A phenylalanine on one strand of the target, a cyclic nucleotide-binding domain-containing protein from Burkholderiales, offers its aromatic ring to a nanobody binder. The structures described here are generated by computer, and every effect on binding is predicted from them rather than measured.

Target sequence: MNVQQLAQAIGALEAQDALPCKLTADEWKAIAPYLSVRFLRAGEPLMHEGDSDRELFILADGELEVRAQGHVLATIKPGSVVGEGTFFSGQPRSATVVPSQAGVAWGLKWDRFNALANKQPRLAVDLIKGLAAVLAIRMREAVLVGHFS

Starting nanobody: QVQLQESGGGLVQAGGSLRLSCAASGRIDSDYIIGWFRQAPGKEREFVATVLLSKDTIVYADFVKGRFTLSRDNAKNMVYLQMNSLKPEDTAVYYCGAGELSTRGDVLEAIRYWGQGTQVTVSS

Modelled complex:
């Protein structure tokens, strides 16, 4: 998997909460050194409720389930993100995230994002705008369907 | 039990090409990863390119930048690494590695079976 495949997954996702980043291939190449690759095994959690690590993941291949209080709250498809709440707020993880299929995700740790922002501030701003859009859509969906935890 | 044997290493001038081969034998389940790793003198072994067998998803290290291509021949249980536009920095022992897929860490930590390695030397 290279950044071209990640860009393809982002561009192909038709869900409302797809990461809306319109970066060029060269811009994604500039971001790639700040990302880490994570393979995903079905049934092995990517993150646990209550954890405080500040890392978000962009799903490139596979499928993730967001689980809390014994319920599946959401399914994450390639081109979308997970873990953005703790990444921005620093608050403990509100849910457990588990791959439902084998796959690949790209991780961005908070300190790596800060390094990106120092060297490539325009790219960091574009990335934040995309992440903020996902957050706003997810918050609106939670309000509209009445799922408040 | 999985056994891996690499071949195809050698000496090549900068800008040249090599193709590495990895012959796999034994039981390899679909939830395995198999791929290429390298270790330069005095450095730690690092990930180069790996395929997730259940989905044929191939992942490359960032430094590859499109120069290397991993491919498979499932009928022969072979995994190849086509290496183009070689640089002196690519000089290393290249290892074929295989292991069960894991979410919990670096791809290197998932590897349980290693080949003996094949030397690639790129001269300027």
């Amino acid at each position: 998997m290279n950044v071209q495949q990640l860009a393809q997954a982002i561009g192909a996702l038709e869900a409302q909460d797809a990461l809306p980043c319109k970066l060029t291939a060269d811009e994604w190449k500039a971001i790639a050194p700040y990302l880490s690759v994570r393979f995903l095994r079905a049934g092995e959690p990517l993150m646990h409720e209550g954890d405080s690590d500040r890392e978000l993941f962009i799903l490139a291949d596979g499928e993730l389930e967001v689980r809390a209080q014994g319920h599946v709250l959401a399914t994450i498809k390639p081109g979308s993100v997970v873990g953005e709440g703790t990444f921005f707020s620093g608050q403990p993880r509100s849910a457990t995230v588990v791959p439902s299929q084998a796959g690949v995700a790209w991780g961005l740790k908070w300190d790596r994002f800060n390094a990106l922002a120092n060297k490539q501030p325009r790219l960091a701003v574009d990335l934040i705008k995309g992440l903020a859009a996902v957050l706003a859509i997810r918050m609106r969906e939670a309000v509209l369907v009445g799922h408040f935890s | 039990q999985v056994q891996l044997q690499e071949s195809g290493g050698g000496l090549v001038q900068a800008g040249g090409s090599l193709r590495l081969s990895c012959a796999a034998s034994g039981r390899i389940d679909s939830d395995y990863i198999i791929g290429w790793f390298r270790q330069a003198p005095g450095k730690e072994r690092e990930f180069v390119a790996t395929v997730l067998l259940s989905k044929d998803t191939i992942v490359y290290a960032d430094f590859v930048k499109g120069r290397f291509t991993l491919s498979r021949d499932n009928a022969k249980n072979m995994v190849y690494l086509q290496m183009n536009s070689l640089k002196p920095e690519d000089t290393a022992v290249y290892y074929c590695g295989a292991g069960e897929l894991s979410t919990r860490g670096d791809v290197l930590e998932a590897i349980r079976y290693w080949g003996q390695g094949t030397q690639v030397t790129v001269s300027s």

Numbering runs sequentially along each chain and follows no antibody scheme. The phenylalanine is target F39, and binder T50, L52, V59, L101 and V107 gather around it. On one flank, the binder's CDR2 loop meets target M1 and D61; on the other, CDR3 meets target R41 and E44. Each variant is built on the incumbent, the best design so far, and compared with it.

## Variant 1: L52V/S102V

Predicted binding strength for L52V/S102V is far lower than for the starting design. Binder L52 in CDR2 rests against target F39 and A102, while binder S102 in CDR3 only grazes the site. Valine shortens the first side chain and removes the second's hydroxyl. Either could matter, but the variant has no reliable pose to examine.

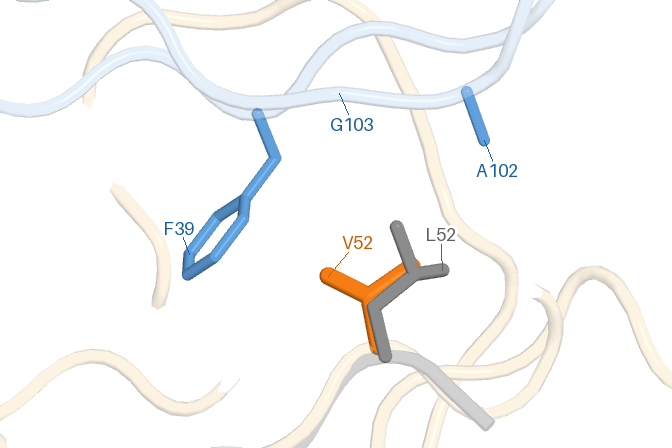
L52V is shown near target F39, A102 and G103, with the old side chain gray, the new one orange and target residues blue. Each close-up shows one of several predicted models, with close polar atoms joined by dashes; the description keeps to bonds found in a majority of the models.

## Variant 2: D31T/S54G

In the D31T/S54G variant, the binder's modelled hold is essentially unchanged. Binder position 31 in CDR1 loses its salt bridge to target R41, and position 54 its faint contact with target A102. That salt bridge appears dispensable, perhaps because binder E100 also pairs with R41. The starting design remains the incumbent.

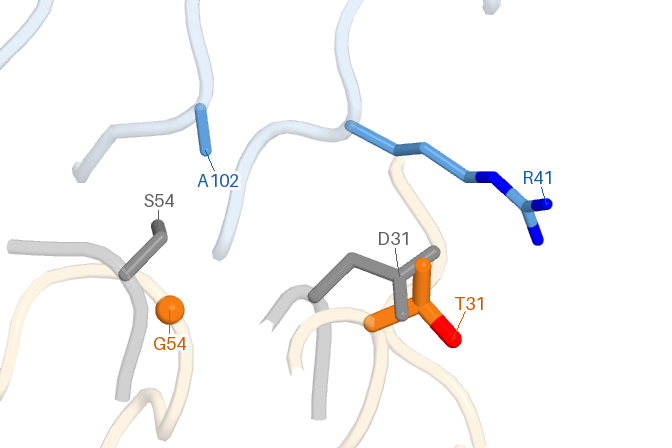
D31T and S54G are shown with target R41 and A102.

## Variant 3: T57L/T103S

For binding to the target, T57L/T103S is predicted to be beneficial. In CDR2, binder T57 hydrogen bonds to target D61; leucine instead lies against target M1, D61 and V104, plausibly burying more nonpolar surface.

In CDR3, serine at 103 keeps threonine's hydrogen bonds with target R38, R41 and E44 but gives up its packing against L40 and L46. Neighbouring binder S102 gains a hydrogen bond to target E44. Neither substitution can be credited alone, and both pass into the new incumbent.

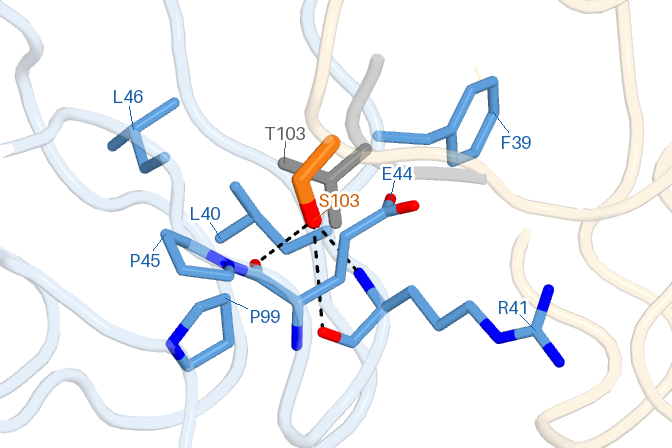
T103S is shown among target L40, R41, E44 and L46.

## Variant 4: S102R/R104S

Computed binding strength for S102R/R104S falls far below the incumbent's. Both binder residues engage target E44, S102 by a hydrogen bond and R104 by a salt bridge. The swap preserves net charge but yields no dependable pose, suggesting that the placement of these groups matters.

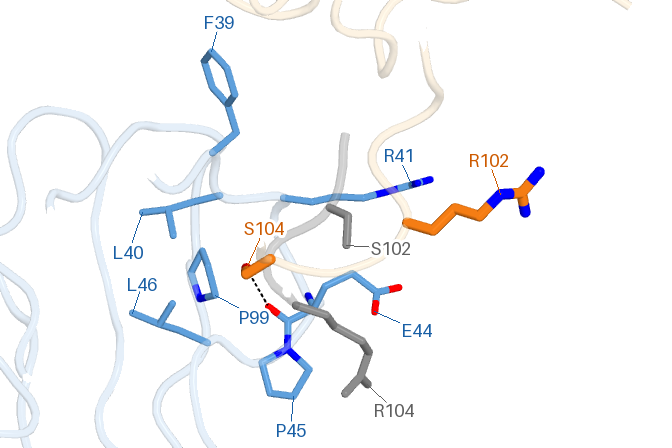
S102R and R104S are shown near target R41, E44 and P45.

## Variant 5: L57Q/R104F

With L57Q/R104F, the binder's hold is expected to be much weaker. Glutamine introduces a polar amide where binder L57 meets target M1, D61 and V104. Phenylalanine cannot reproduce binder R104's salt bridge to target E44. Both are plausible costs, though the variant's placement is too uncertain to confirm either.

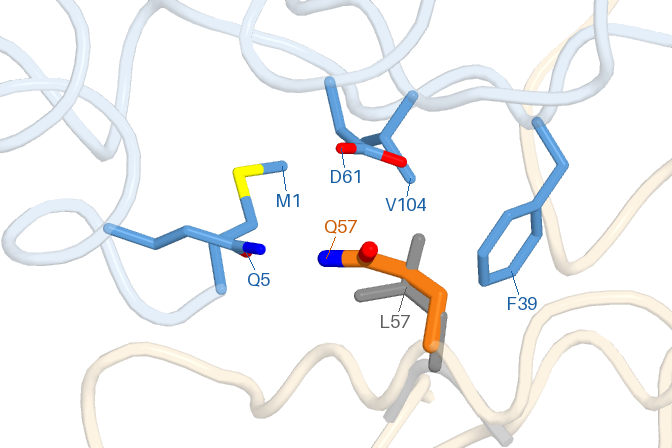
L57Q is shown with target M1, D61 and V104.

## Variant 6: S103D/V107F

S103D/V107F is strongly detrimental to predicted binding. Binder S103 hydrogen bonds to the target backbone at R41 and E44, so aspartate would bring a negative charge beside an acidic residue. Enlarging binder V107 might also crowd its partner, target F39. With no trustworthy pose, both explanations remain inferences.

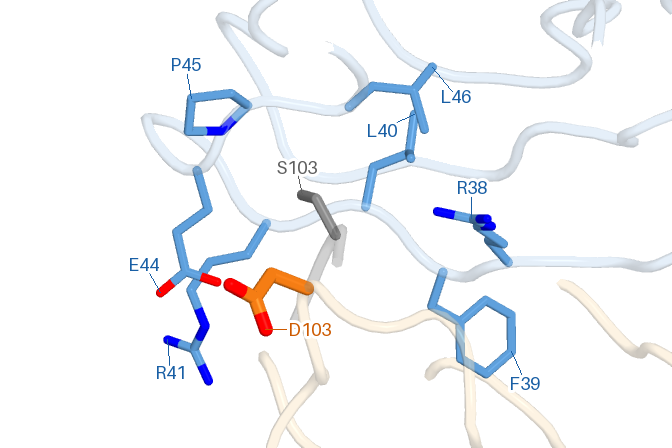
S103D is shown beside target R38, R41 and E44.

## Variant 7: L57M/S103D

Modelled binding strength for L57M/S103D is far lower than for the incumbent, and no clear binding mode emerges. Methionine retains the nonpolar character of binder L57, which touches target M1 and V104. Suspicion therefore leans toward the aspartate near target E44, although the pair does not isolate it.

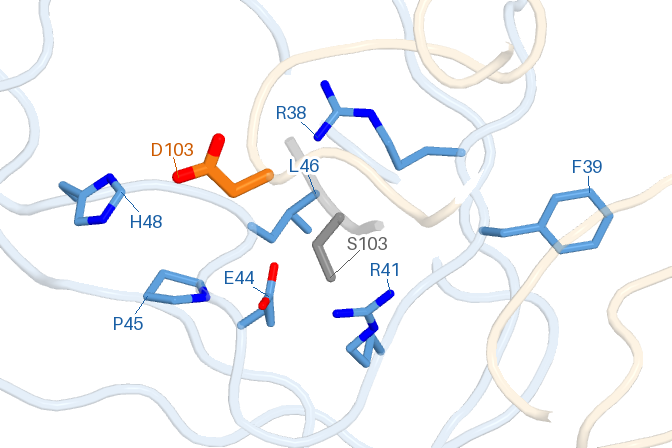
S103D is shown with target R41, E44, P45 and H48.

## Variant 8: S103T/V107S

In the S103T/V107S variant, the predicted hold on the target is weaker. Restoring threonine at binder 103 recovers contact with target L40 and L46, while binder R104 stops packing against target E44. Binder S107 still touches target F39, but a hydroxyl is probably a poorer partner for that ring than valine's methyl groups.

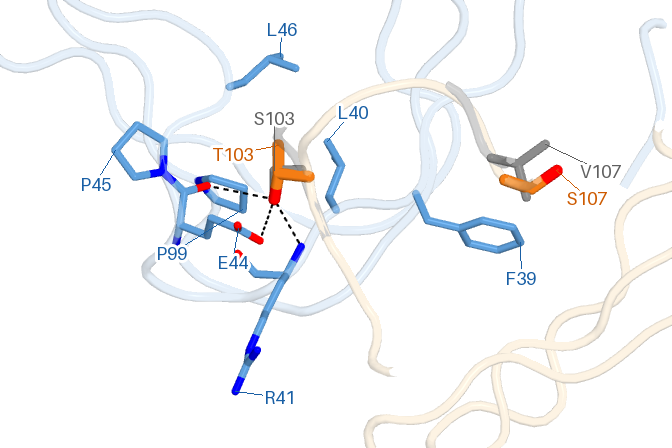
S103T and V107S are shown with target F39, L40, E44 and L46.

## Variant 9: L101S/S103D

For binding, L101S/S103D is computed to be highly detrimental. Binder L101 covers target F39, L40 and R41 and makes a backbone hydrogen bond to R41; serine keeps only the F39 contact.

Binder D103 loses serine's hydrogen bonds, touches target P45 and sits close to the like charge of E44. Binder S102 and R104 also let go of E44. Repulsion may thus unsettle this whole stretch of CDR3, and new contacts from binder D31 and V107 do not compensate.

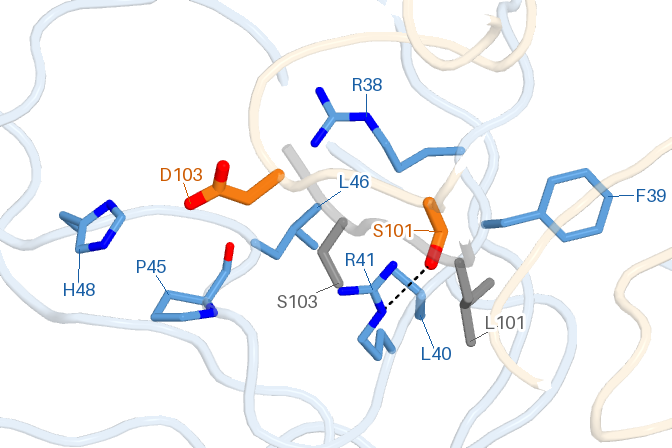
L101S and S103D are shown among target F39, L40, R41 and P45.

## Variant 10: L52I/V59I

Predicted binding strength for L52I/V59I is about level with the incumbent's. Both binder positions still meet target F39, and I59 keeps target V37 and V104. It loses target M1, however, and binder L57 loses target V104. This patch seems to tolerate similar aliphatic side chains, but neither substitution is carried forward.

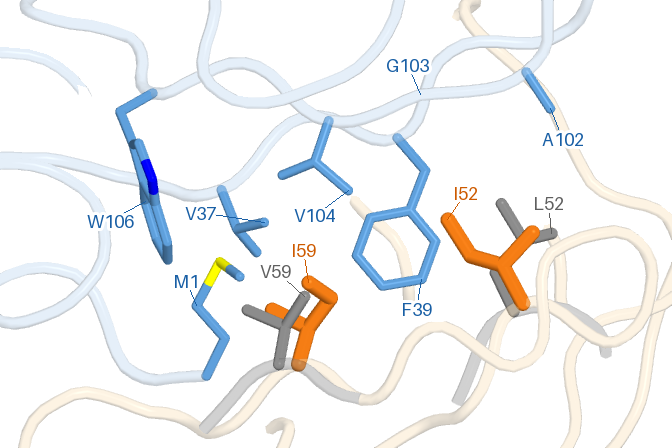
L52I and V59I are shown around target V37, F39 and V104.

## Variant 11: S103Y/R104W

With S103Y/R104W, the binder's computed hold is much weaker. Large aromatics replace a serine tucked against the target backbone and an arginine paired with target E44. Crowding and lost charge pairing are reasonable guesses, since the complex cannot be modelled with confidence.

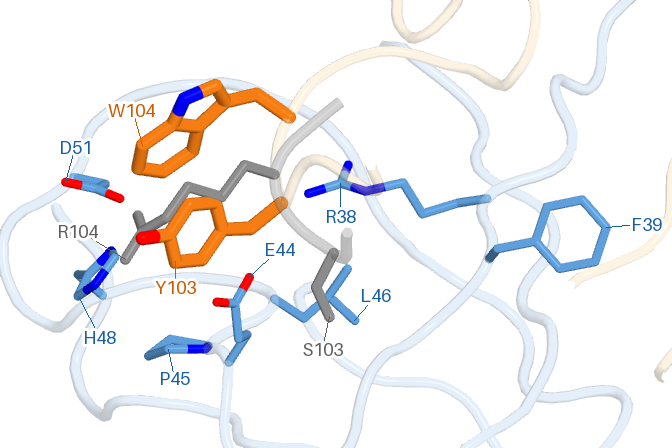
S103Y and R104W are shown near target E44, P45, L46 and H48.

## Variant 12: T50L/S103D

T50L/S103D is expected to be very detrimental to binding. Binder T50 adjoins target F39, where leucine suits the chemistry but needs more room. No credible pose shows whether it fits, and the aspartate near target E44 could account for the loss by itself.

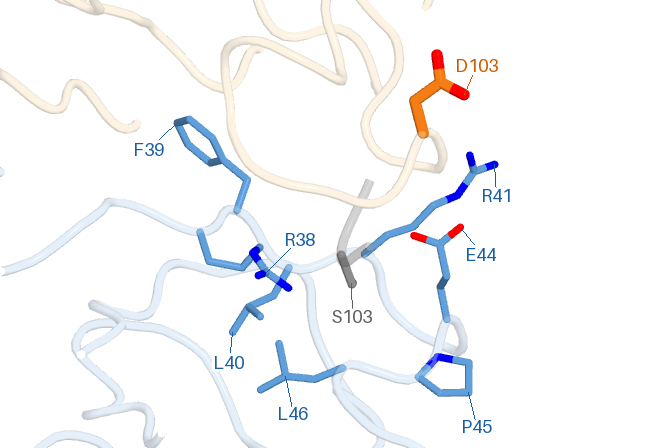
S103D is shown near target R38, R41 and E44, with the variant laid onto the earlier design's pose.

## Variant 13: L57G/E100D

Binding strength for L57G/E100D is predicted to be far below the incumbent's. Glycine removes the binder side chain that meets target M1, D61 and V104, and makes the backbone more flexible. Aspartate keeps binder E100's charge but may not reach target R41 as well. The pose is too uncertain to separate these possibilities.

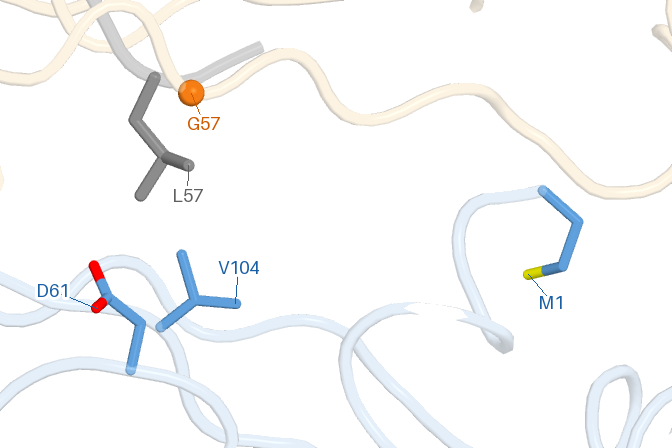
L57G is shown with target M1, D61 and V104.

## Variant 14: R104F/D106T

In the R104F/D106T variant, the modelled hold is weaker. Binder F104 still leans on target E44, but the salt bridge is gone. Binder position 106 only brushes the strand around target V37, before and after. The lost charge pair is the most visible explanation, though D106T may contribute.

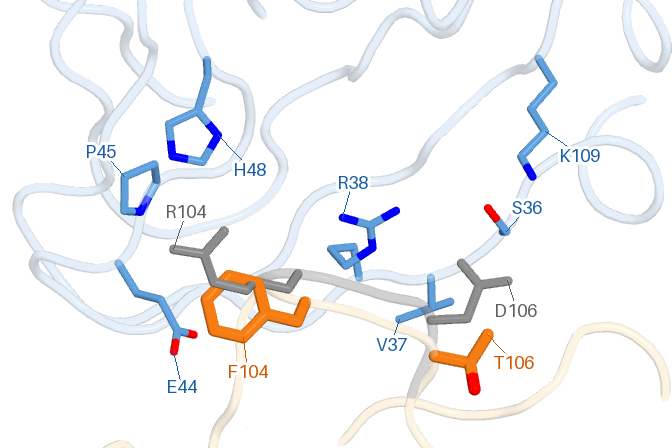
R104F and D106T are shown with target S36, V37, R38 and E44.

## Variant 15: L57F/D106Y

For predicted binding, L57F/D106Y is strongly detrimental. Binder F57 keeps target D61 and V104 but trades M1 for Q5. Binder Y106 lies against target S36 and R38 and hydrogen bonds to R38 and E55, while binder L52 and K55 also gain contacts.

Meanwhile, binder I58 loses its backbone hydrogen bond with target M1, and binder T50 and K55 lose their packing on target F39 and A102, respectively. The larger rings may shift CDR2 out of position, at a cost that the new contacts cannot repay.

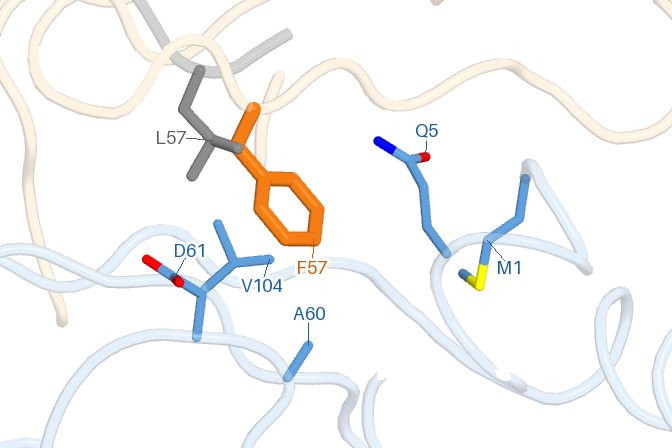
L57F is shown among target M1, Q5, D61 and V104.

## Variant 16: K55N/S103V

Computed binding strength for K55N/S103V is far lower than for the incumbent. Asparagine lacks the charge and reach behind binder K55's salt bridge to target D61. Valine lacks the hydroxyl that binder S103 offers to the target backbone. Polar anchors on both flanks are probably lost, although no reliable pose shows it.

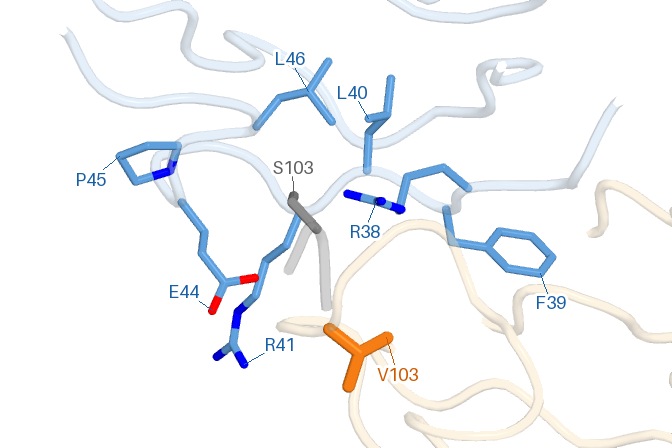
S103V is shown near target L40, R41 and E44, with the variant laid onto the earlier design's pose.

## Variant 17: S102T/A110Q

With S102T/A110Q, the binder's hold is predicted to be stronger. Binder T102 preserves the hydrogen bond to target E44. Binder A110 has no consistent contact, whereas the longer glutamine hydrogen bonds to the backbone of target F39.

Nearby, binder D106 gains a hydrogen bond to target S36, and binder L52 and S103 pick up target G103 and L40, respectively. Target E44 loses its bond to the backbone of binder S103 and its packing with binder R104. Glutamine's reach is a plausible source of the gain, but it is not tested alone. Both substitutions are kept.

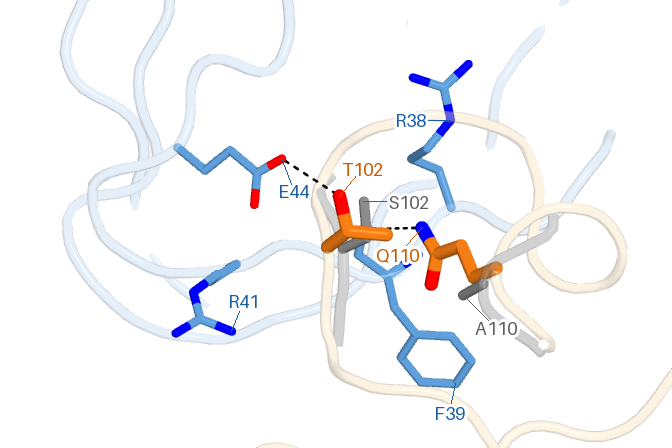
S102T and A110Q are shown with target R38, F39, R41 and E44.

## The resulting design

The best design overall is T57L/S102T/T103S/A110Q. It is predicted to bind far better than the starting nanobody, and its interface is modelled with confidence.

Final sequence: QVQLQESGGGLVQAGGSLRLSCAASGRIDSDYIIGWFRQAPGKEREFVATVLLSKDLIVYADFVKGRFTLSRDNAKNMVYLQMNSLKPEDTAVYYCGAGELTSRGDVLEQIRYWGQGTQVTVSS

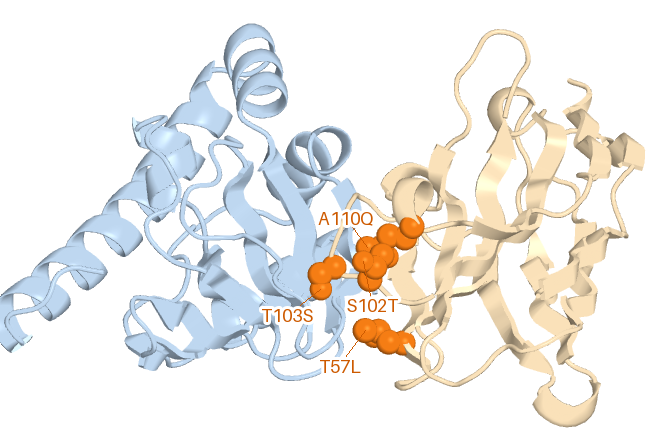
The final complex is shown with the target pale blue, the binder pale orange and the side chains that differ from the start as orange spheres.

## What this target wants

The predictions favor a largely aliphatic surround for target F39, supplied by binder I33, T50, L52, V59, L101 and V107. Isoleucines at 52 and 59 are tolerated together, whereas variants with serine at 101 or 107 fare worse. Glutamine at binder 110 adds a bond to the backbone of that same phenylalanine.

In CDR2, they favor lysine at 55 opposite target D61 and leucine at 57, with the backbones of binder I58 and Y60 bonded to target M1. In CDR3, they favor small hydroxyl side chains at 102 and 103 beside target E44. Binder D106 ends up paired with target R38 and K109. Every variant replacing binder E100 or R104 loses ground, although neither residue is among the final design's main contacts.

Above all, the predictions discourage aspartate at binder 103. Variants with tyrosine or valine there, or with glycine, glutamine or phenylalanine at 57, also fare poorly. Because all substitutions come in pairs, these preferences for individual positions remain inferences.